# Editing a nanobody against a gamma-butyrobetaine hydroxylase-like domain

The target is a gamma-butyrobetaine hydroxylase-like N-terminal domain-containing protein from Ignavibacteria. The site spans two of its strands, I4 to V8 and S63 to I68, with neighbouring loop residues such as L2 and H70. It offers greasy side chains, exposed backbone and an acidic pair, D64 and E66.

Target sequence: MLPITIKVKEGKFLFVEWDDKTTNAIKLKNLRHFCPCASCKSDREQYSKSYIPIFNDDQVTLSDIEVIGHYAVKIIWKDGHAAGIYEFGFLKQLSDKNQK

Starting nanobody: QVQLVETGGGLVQAGGSLRLSCAASGSTSSIDDMGWFRQAPGKEREFVATIVSDGGTIYYADSVKGRFTISRDNGKNMVYLQMHSLKPEDTAIYYCAAFVKHRDVDPILYMYWGQGTQVTVSS

In silico complex, binder last:
Amino acid sequence: MLPITIKVKEGKFLFVEWDDKTTNAIKLKNLRHFCPCASCKSDREQYSKSYIPIFNDDQVTLSDIEVIGHYAVKIIWKDGHAAGIYEFGFLKQLSDKNQK
Amino acid sequence: QVQLVETGGGLVQAGGSLRLSCAASGSTSSIDDMGWFRQAPGKEREFVATIVSDGGTIYYADSVKGRFTISRDNGKNMVYLQMHSLKPEDTAIYYCAAFVKHRDVDPILYMYWGQGTQVTVSS
């Protein structure tokens, strides 16, 4: 599946419209918590599965989105974190799995 | 408001060459990246190549590296895909894509797609 639109809604969600006309919303705090960069993955592996991170506003506010090739976006956060490359399939997984 | 039209598709024998062109119209000054995707019969649409507006950053799928070359003429709002050493598995509809970044309060990414051009590589 390929996205048509990626944008922030209500300052809280990354909204994705897909090429099959379905739409998904991902909480920005989940997008940040599950950042796929090596540093963030390492941090998650060191904590228990019940760990719930507390983020300040800048850590969960987008500054920019960059397209990486065709299958991913790089998310640039207002706190300066920009190492996460989010593949479109991963965004779909986050949307389906973590919206409860 | 970006429209994309692909041309240059056709029938070619294995080992042959084709050059695809994509013309962008509308709000073309806002386009950040352009690229090519393809869809073979019974398969999902897959990445082929992208080129950033600065012309210096280019990505290729592993399956086409060394055989395909993407280039861009910003003055004419054109992107090209030069294909060499074509194989039957390159048979697909080839789609042009354009990526537009916009900012209201927060960033927005739009993706536009062309109608596609058929490339058929006979063995």

Residues are numbered sequentially along each chain, without an antibody numbering scheme. Every structure and outcome here comes from computer prediction, and nothing is measured. Swaps are always in the binder, and each variant is built on and compared with the running best, initially the starting nanobody.

## Y110R

Should Y110R go into the affinity-maturation round? Prediction: yes, it seems to boost binding greatly.

In CDR3, the tyrosine rests against target T5, whereas arginine hydrogen-bonds to it. A flexible donor probably suits that threonine's hydroxyl better than a ring does. This variant becomes the running best.

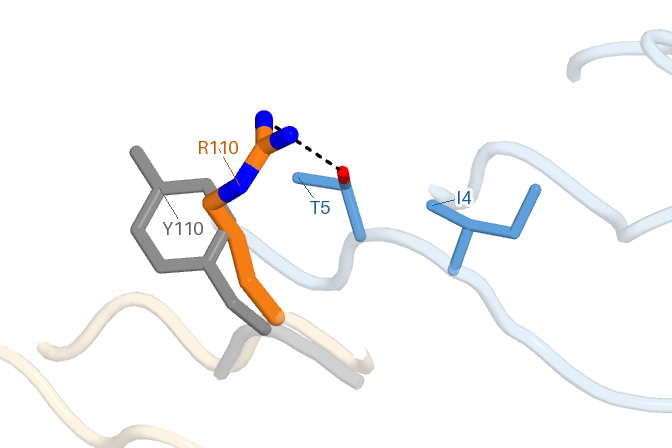
Y110R beside target I4 and T5, with the old side chain gray, the new one orange and target residues blue. The close-ups each come from a single predicted structure, whose polar contacts are dashed; the text follows the consensus of the predictions, so the two can differ.

## R103K + R110E

With R103K + R110E, does the binder hold the target any differently? Prediction: yes, its hold weakens.

Both CDR3 arginines give up a polar link: R103 its salt bridge to target D64, and R110 its hydrogen bond to target T5. Their replacements only graze the surface. Either loss could be responsible, and both arginines stay.

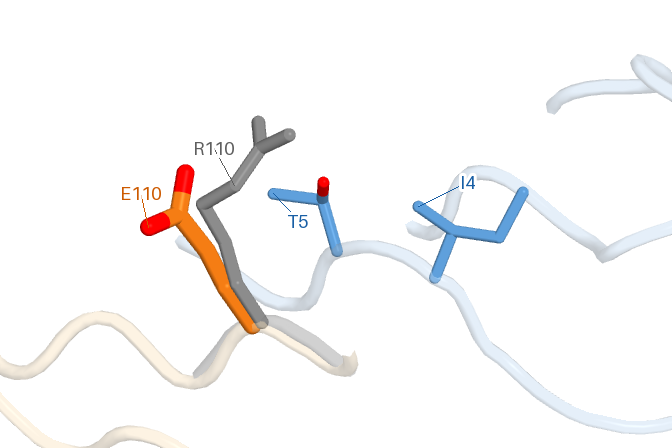
R110E next to target I4 and T5.

## P107L

Would P107L make the binder better? Prediction: probably not; it looks worse.

This CDR3 proline sits against target L62, D64 and I65. Leucine brings the backbone NH that proline lacks and gains a backbone hydrogen bond with target V8, but leaves L62. The extra bond is evidently not enough here, so proline remains.

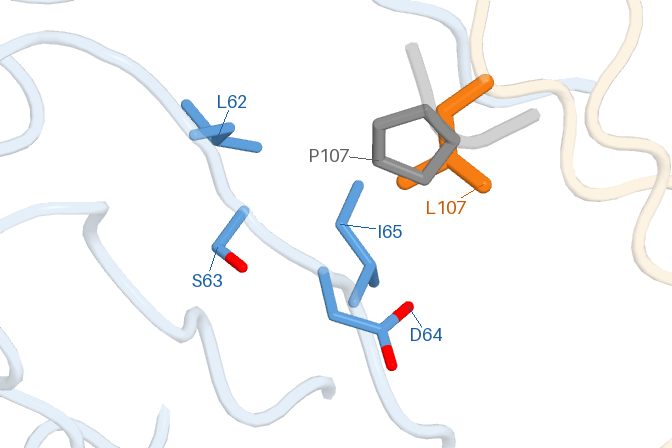
P107L near target L62 to I65.

## T57I + F99Y + P107L + M111L

Can T57I + F99Y + P107L + M111L out-bind the running best? Prediction: yes, it can.

In CDR3, Y99 keeps phenylalanine's contact with target V67, reaches target P3 and H70, and hydrogen-bonds to the P3 backbone. L107 again bonds to target V8, L111 preserves methionine's contacts, and CDR2 position 57 stays off the interface. Binder D32 also gains a bond to the target V67 backbone.

Since P107L loses on its own, its companions likely supply or enable the gain, though none is isolated. All four carry forward.

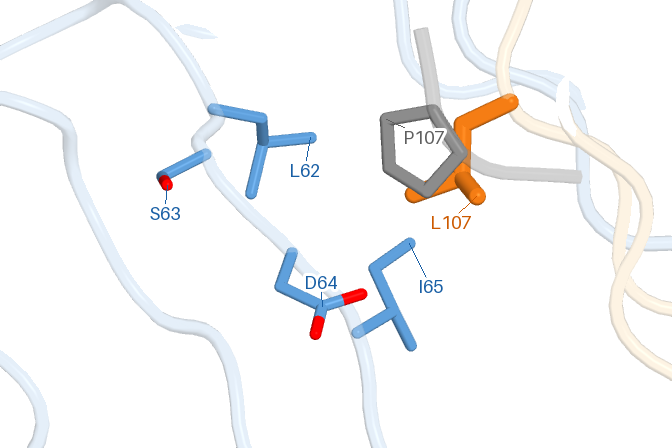
P107L, within the combined variant, near target L62 to I65.

## G35S + Y59F + L107I + L111A

Up, down or flat: binding after G35S + Y59F + L107I + L111A? Prediction: sharply down.

CDR2 position 59 lets go of target G69 and Y71, and CDR1 position 35 loses its faint touch on target H70. I107 and A111 keep their backbone bonds but lose target I65 and L2, respectively. Thinner packing across the site is a plausible cause, and the set is dropped.

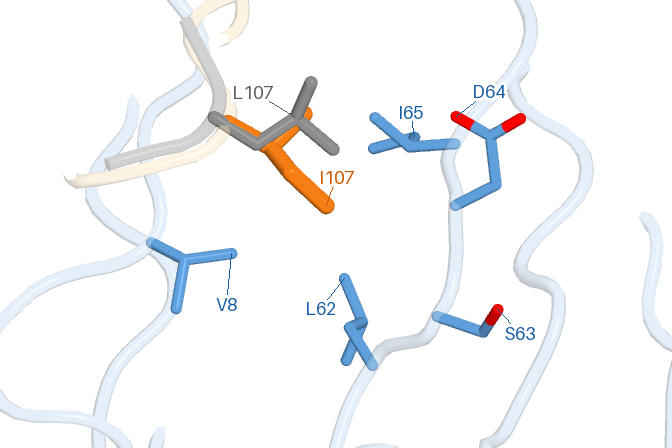
L107I with target V8 and L62 to I65.

## I108N

Does I108N belong in the affinity-maturation round? Prediction: it is optional, as binding seems unaffected.

This CDR3 isoleucine leans on target K7, while asparagine only brushes target T5 to K7. That hydrophobic contact apparently matters little. The running best stands.

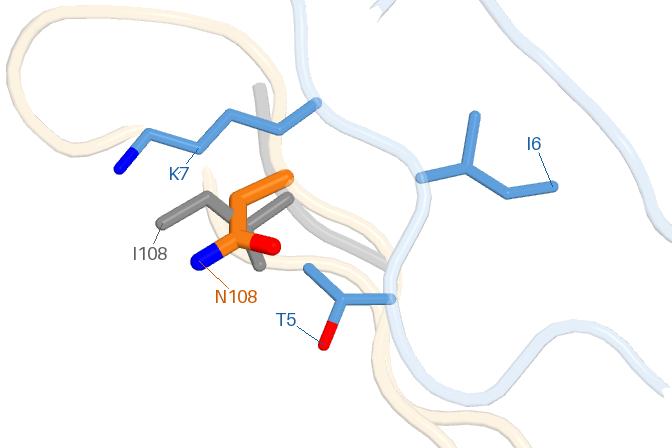
I108N alongside target T5, I6 and K7.

## K101N

Does swapping in K101N change the binder's grip? Prediction: yes, it loosens.

In CDR3, lysine forms a salt bridge with target D64 and bonds to the target I65 backbone. Asparagine keeps the latter but offers D64 only a neutral hydrogen bond, and binder D32 and R103 lose bonds too. Less positive charge at this acidic patch may explain the drop. Lysine is retained.

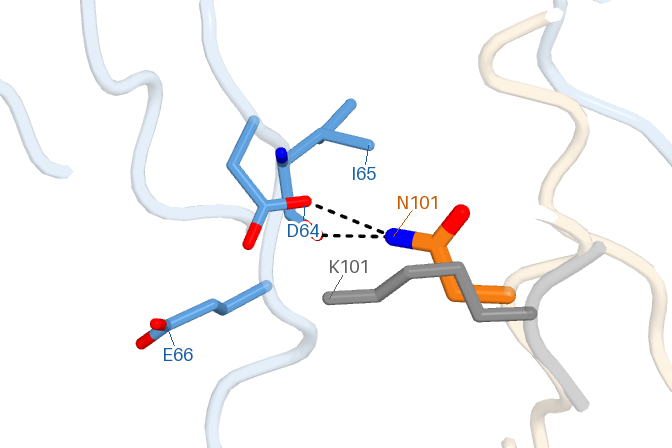
K101N facing target D64, I65 and E66.

## L111P

Would L111P improve the binder? Prediction: probably not; it looks far worse.

This CDR3 leucine covers target L2 and I4 and pairs backbones with I4. Proline, unable to donate a backbone hydrogen bond, keeps only packing against I4, and the whole binder shifts. The pairing likely helps anchor the loop, and the swap is discarded.

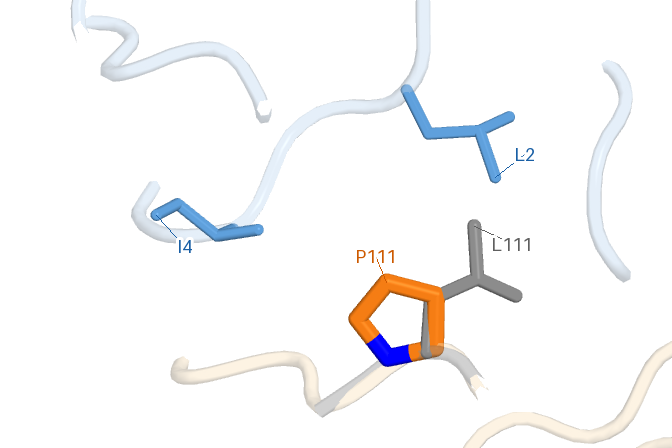
L111P by target L2 and I4, with the old binder laid onto the new pose.

## Y99W

Can Y99W out-bind the running best? Prediction: no, it ties.

Tryptophan keeps target V67 but gives up target H70 and P3, hydrogen bond included. The tie suggests that a large ring can do the job without tyrosine's hydroxyl. Tyrosine stays.

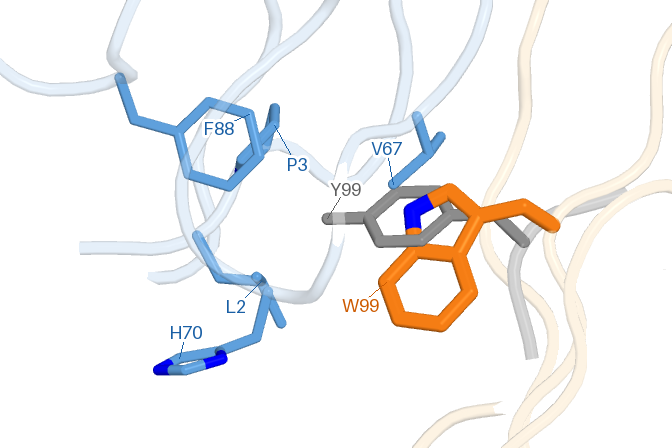
Y99W among target L2, P3, V67, H70 and F88.

## Y59R + D106E + L107E + L111V

Up, down or flat after Y59R + D106E + L107E + L111V? Prediction: binding is far down.

The backbone bond to target V8 passes from position 107 to 106, and E107 abandons target D64 and I65 for K7, suggesting that CDR3 slips along the strand. A glutamate may be unwelcome beside D64. V111 also loses target L2, while R59 trades packing on target G69 for a hydrogen bond. The blame cannot be divided, and none is kept.

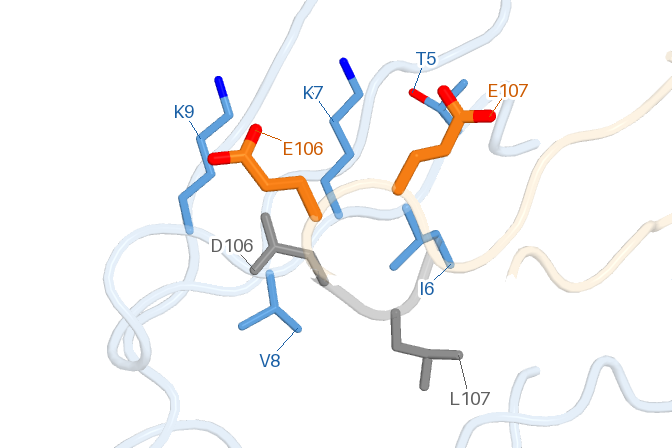
L107E and D106E along target T5 to K9, with the old binder laid onto the new pose.

## D54R + I108T

Should D54R + I108T go into affinity maturation? Prediction: yes, the pair seems to strengthen binding.

In CDR2, aspartate has no lasting target contact, but arginine reaches target E66 and forms a salt bridge. T108 rests on target K7 just as isoleucine does. The new charge pairing is the likelier contributor, although neither swap is tested alone. Both join the running best.

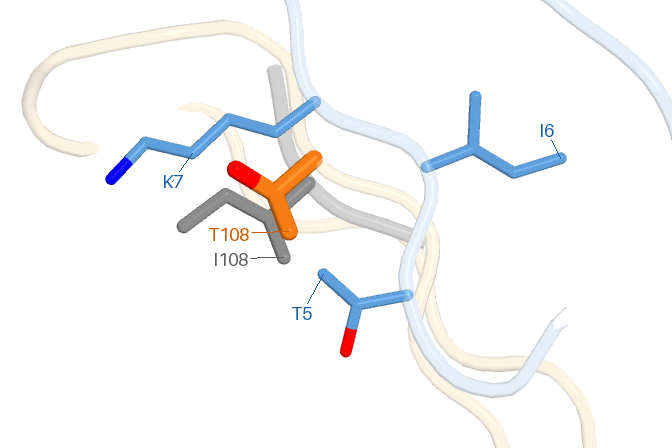
I108T against target T5, I6 and K7.

## L109F

If we swap in L109F, does the binder hold on differently? Prediction: yes, much more weakly.

This CDR3 leucine nestles against target I6 and V67 while pairing backbones with I6. Phenylalanine keeps the pairing but shifts its packing from I6 to target I65, and binder K101 and R110 each lose a hydrogen bond. The ring probably fits this spot poorly, so leucine stays.

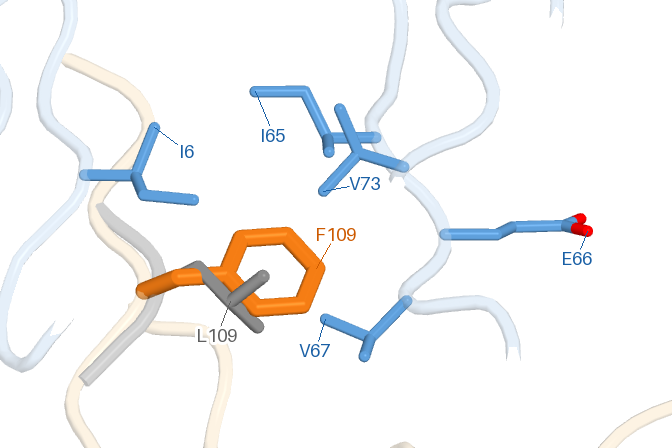
L109F amid target I6, I65, E66, V67 and V73.

## Y99V

Would Y99V make a better binder? Prediction: probably not; it looks much worse.

Valine still touches target V67 but loses the bond to target P3, and binder D32 and D33 lose V67. Tryptophan sheds those same contacts at no apparent cost, so missing aromatic bulk is the better explanation. The swap is left behind.

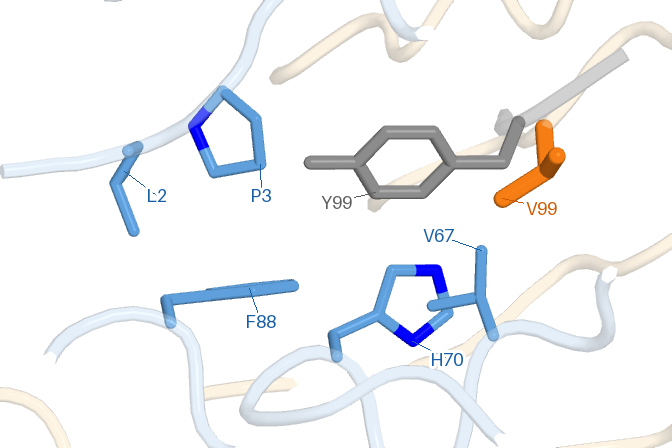
Y99V among target L2, P3, V67, H70 and F88.

## Y99S + L109R

Can Y99S + L109R out-bind the running best? Prediction: no, it falls far short.

R109 gains a salt bridge to target D64 and a bond to the target I65 backbone, but stops packing against target I6. S99 loses the ring and the bond to target P3. The new polar links apparently cannot make up for disturbing two hydrophobic positions, and neither swap survives.

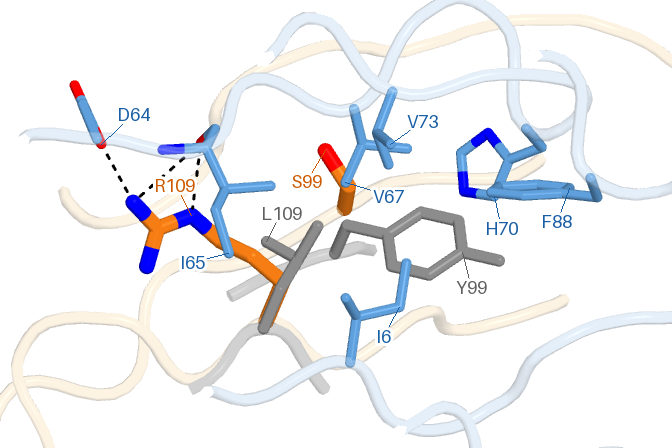
L109R and Y99S with target I6, D64, I65, V67 and H70.

## D106S

Up, down or flat: binding after D106S? Prediction: flat.

This CDR3 aspartate lies against target K7 and V8, whereas serine hydrogen-bonds to the V8 backbone. The exchange looks even, and the running best is unchanged.

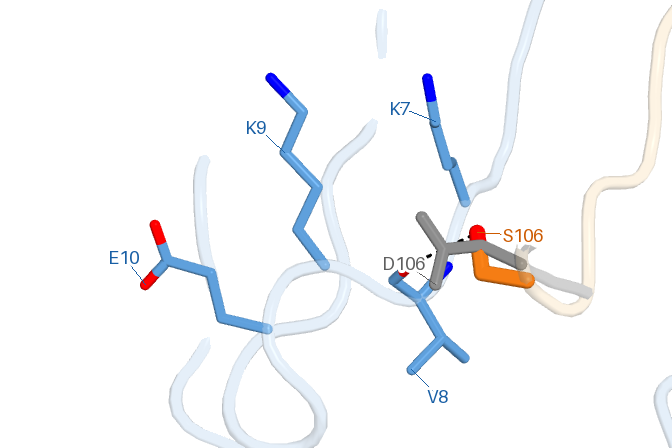
D106S beside target K7 to E10.

## D106N

Should D106N enter the affinity-maturation round? Prediction: optional; binding seems much the same.

Asparagine leaves target K7, still touches target V8 and adds a backbone bond to it. As with serine, the negative charge seems dispensable. Aspartate remains.

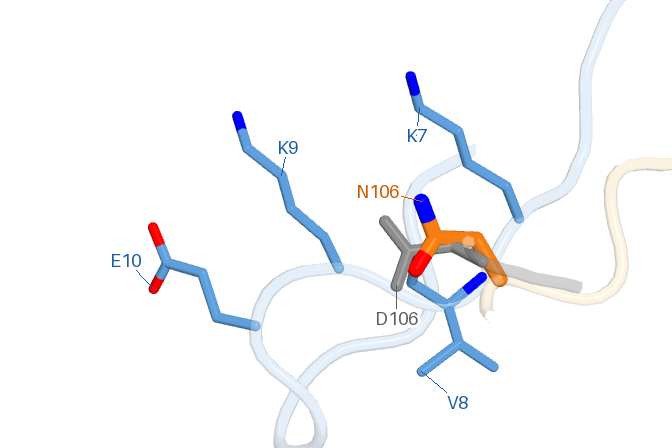
D106N beside target K7 to E10.

## D33S

Does D33S alter the binder's hold on the target? Prediction: yes, it holds on better.

This CDR1 aspartate presses on target V67, which serine scarcely reaches. The contacts do not explain the gain, though removing a charge beside a greasy side chain might help. The swap carries forward.

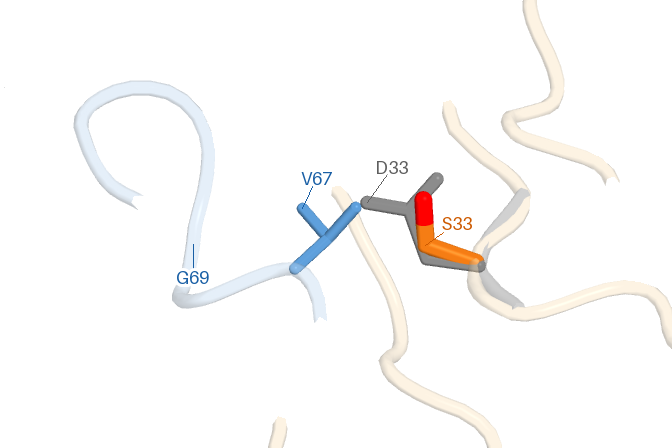
D33S near target V67 and G69.

## K101L

Would K101L make the binder better? Prediction: probably, yes.

Leucine only skims target D64 and I65, surrendering lysine's salt bridge and hydrogen bond, but binder R54 takes over both. That handover may be why lysine can go now, whereas K101N, made without R54, is costly. The replacements also differ, so this remains an inference. Leucine is kept.

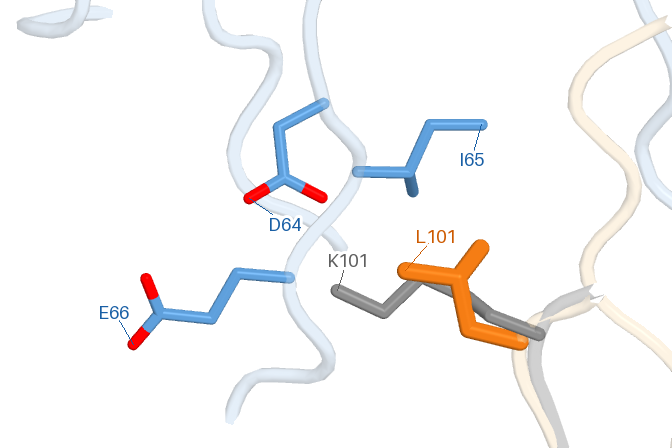
K101L facing target D64, I65 and E66.

## What this target wants

The best design carries D33S + D54R + T57I + F99Y + K101L + P107L + I108T + Y110R + M111L. It is predicted to bind far better than the start, with a confidently modelled interface.

Final nanobody: QVQLVETGGGLVQAGGSLRLSCAASGSTSSIDSMGWFRQAPGKEREFVATIVSRGGIIYYADSVKGRFTISRDNGKNMVYLQMHSLKPEDTAIYYCAAYVLHRDVDLTLRLYWGQGTQVTVSS

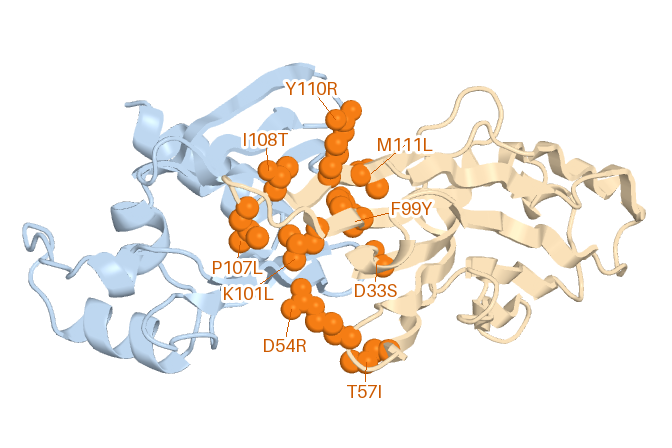
The final complex, with the target pale blue, the binder pale orange and changed side chains as orange spheres.

The predictions favor a CDR3 that runs along the target's first strand, with binder positions 107, 109 and 111 pairing backbones with target V8, I6 and I4. Leucine fills all three, though its benefit at 107 is unproven. Position 99 wants a large aromatic against target V67, while binder Y59 covers target G69 and Y71.

They also favor positive charge facing target D64 and E66, supplied by binder R54 and R103; with those present, leucine beats lysine at 101. Arginine is preferred to tyrosine at 110, although its bond to target T5 is not a steady feature of the final model. Serine is preferred to aspartate at 33, and 106 and 108 tolerate small polar residues.

The swaps to avoid, by these predictions, are proline at 111, phenylalanine at 109 and small side chains at 99. Glutamate at 107 or 110, arginine at 109 and smaller residues at 111 are also suspect, though each appears only in combination.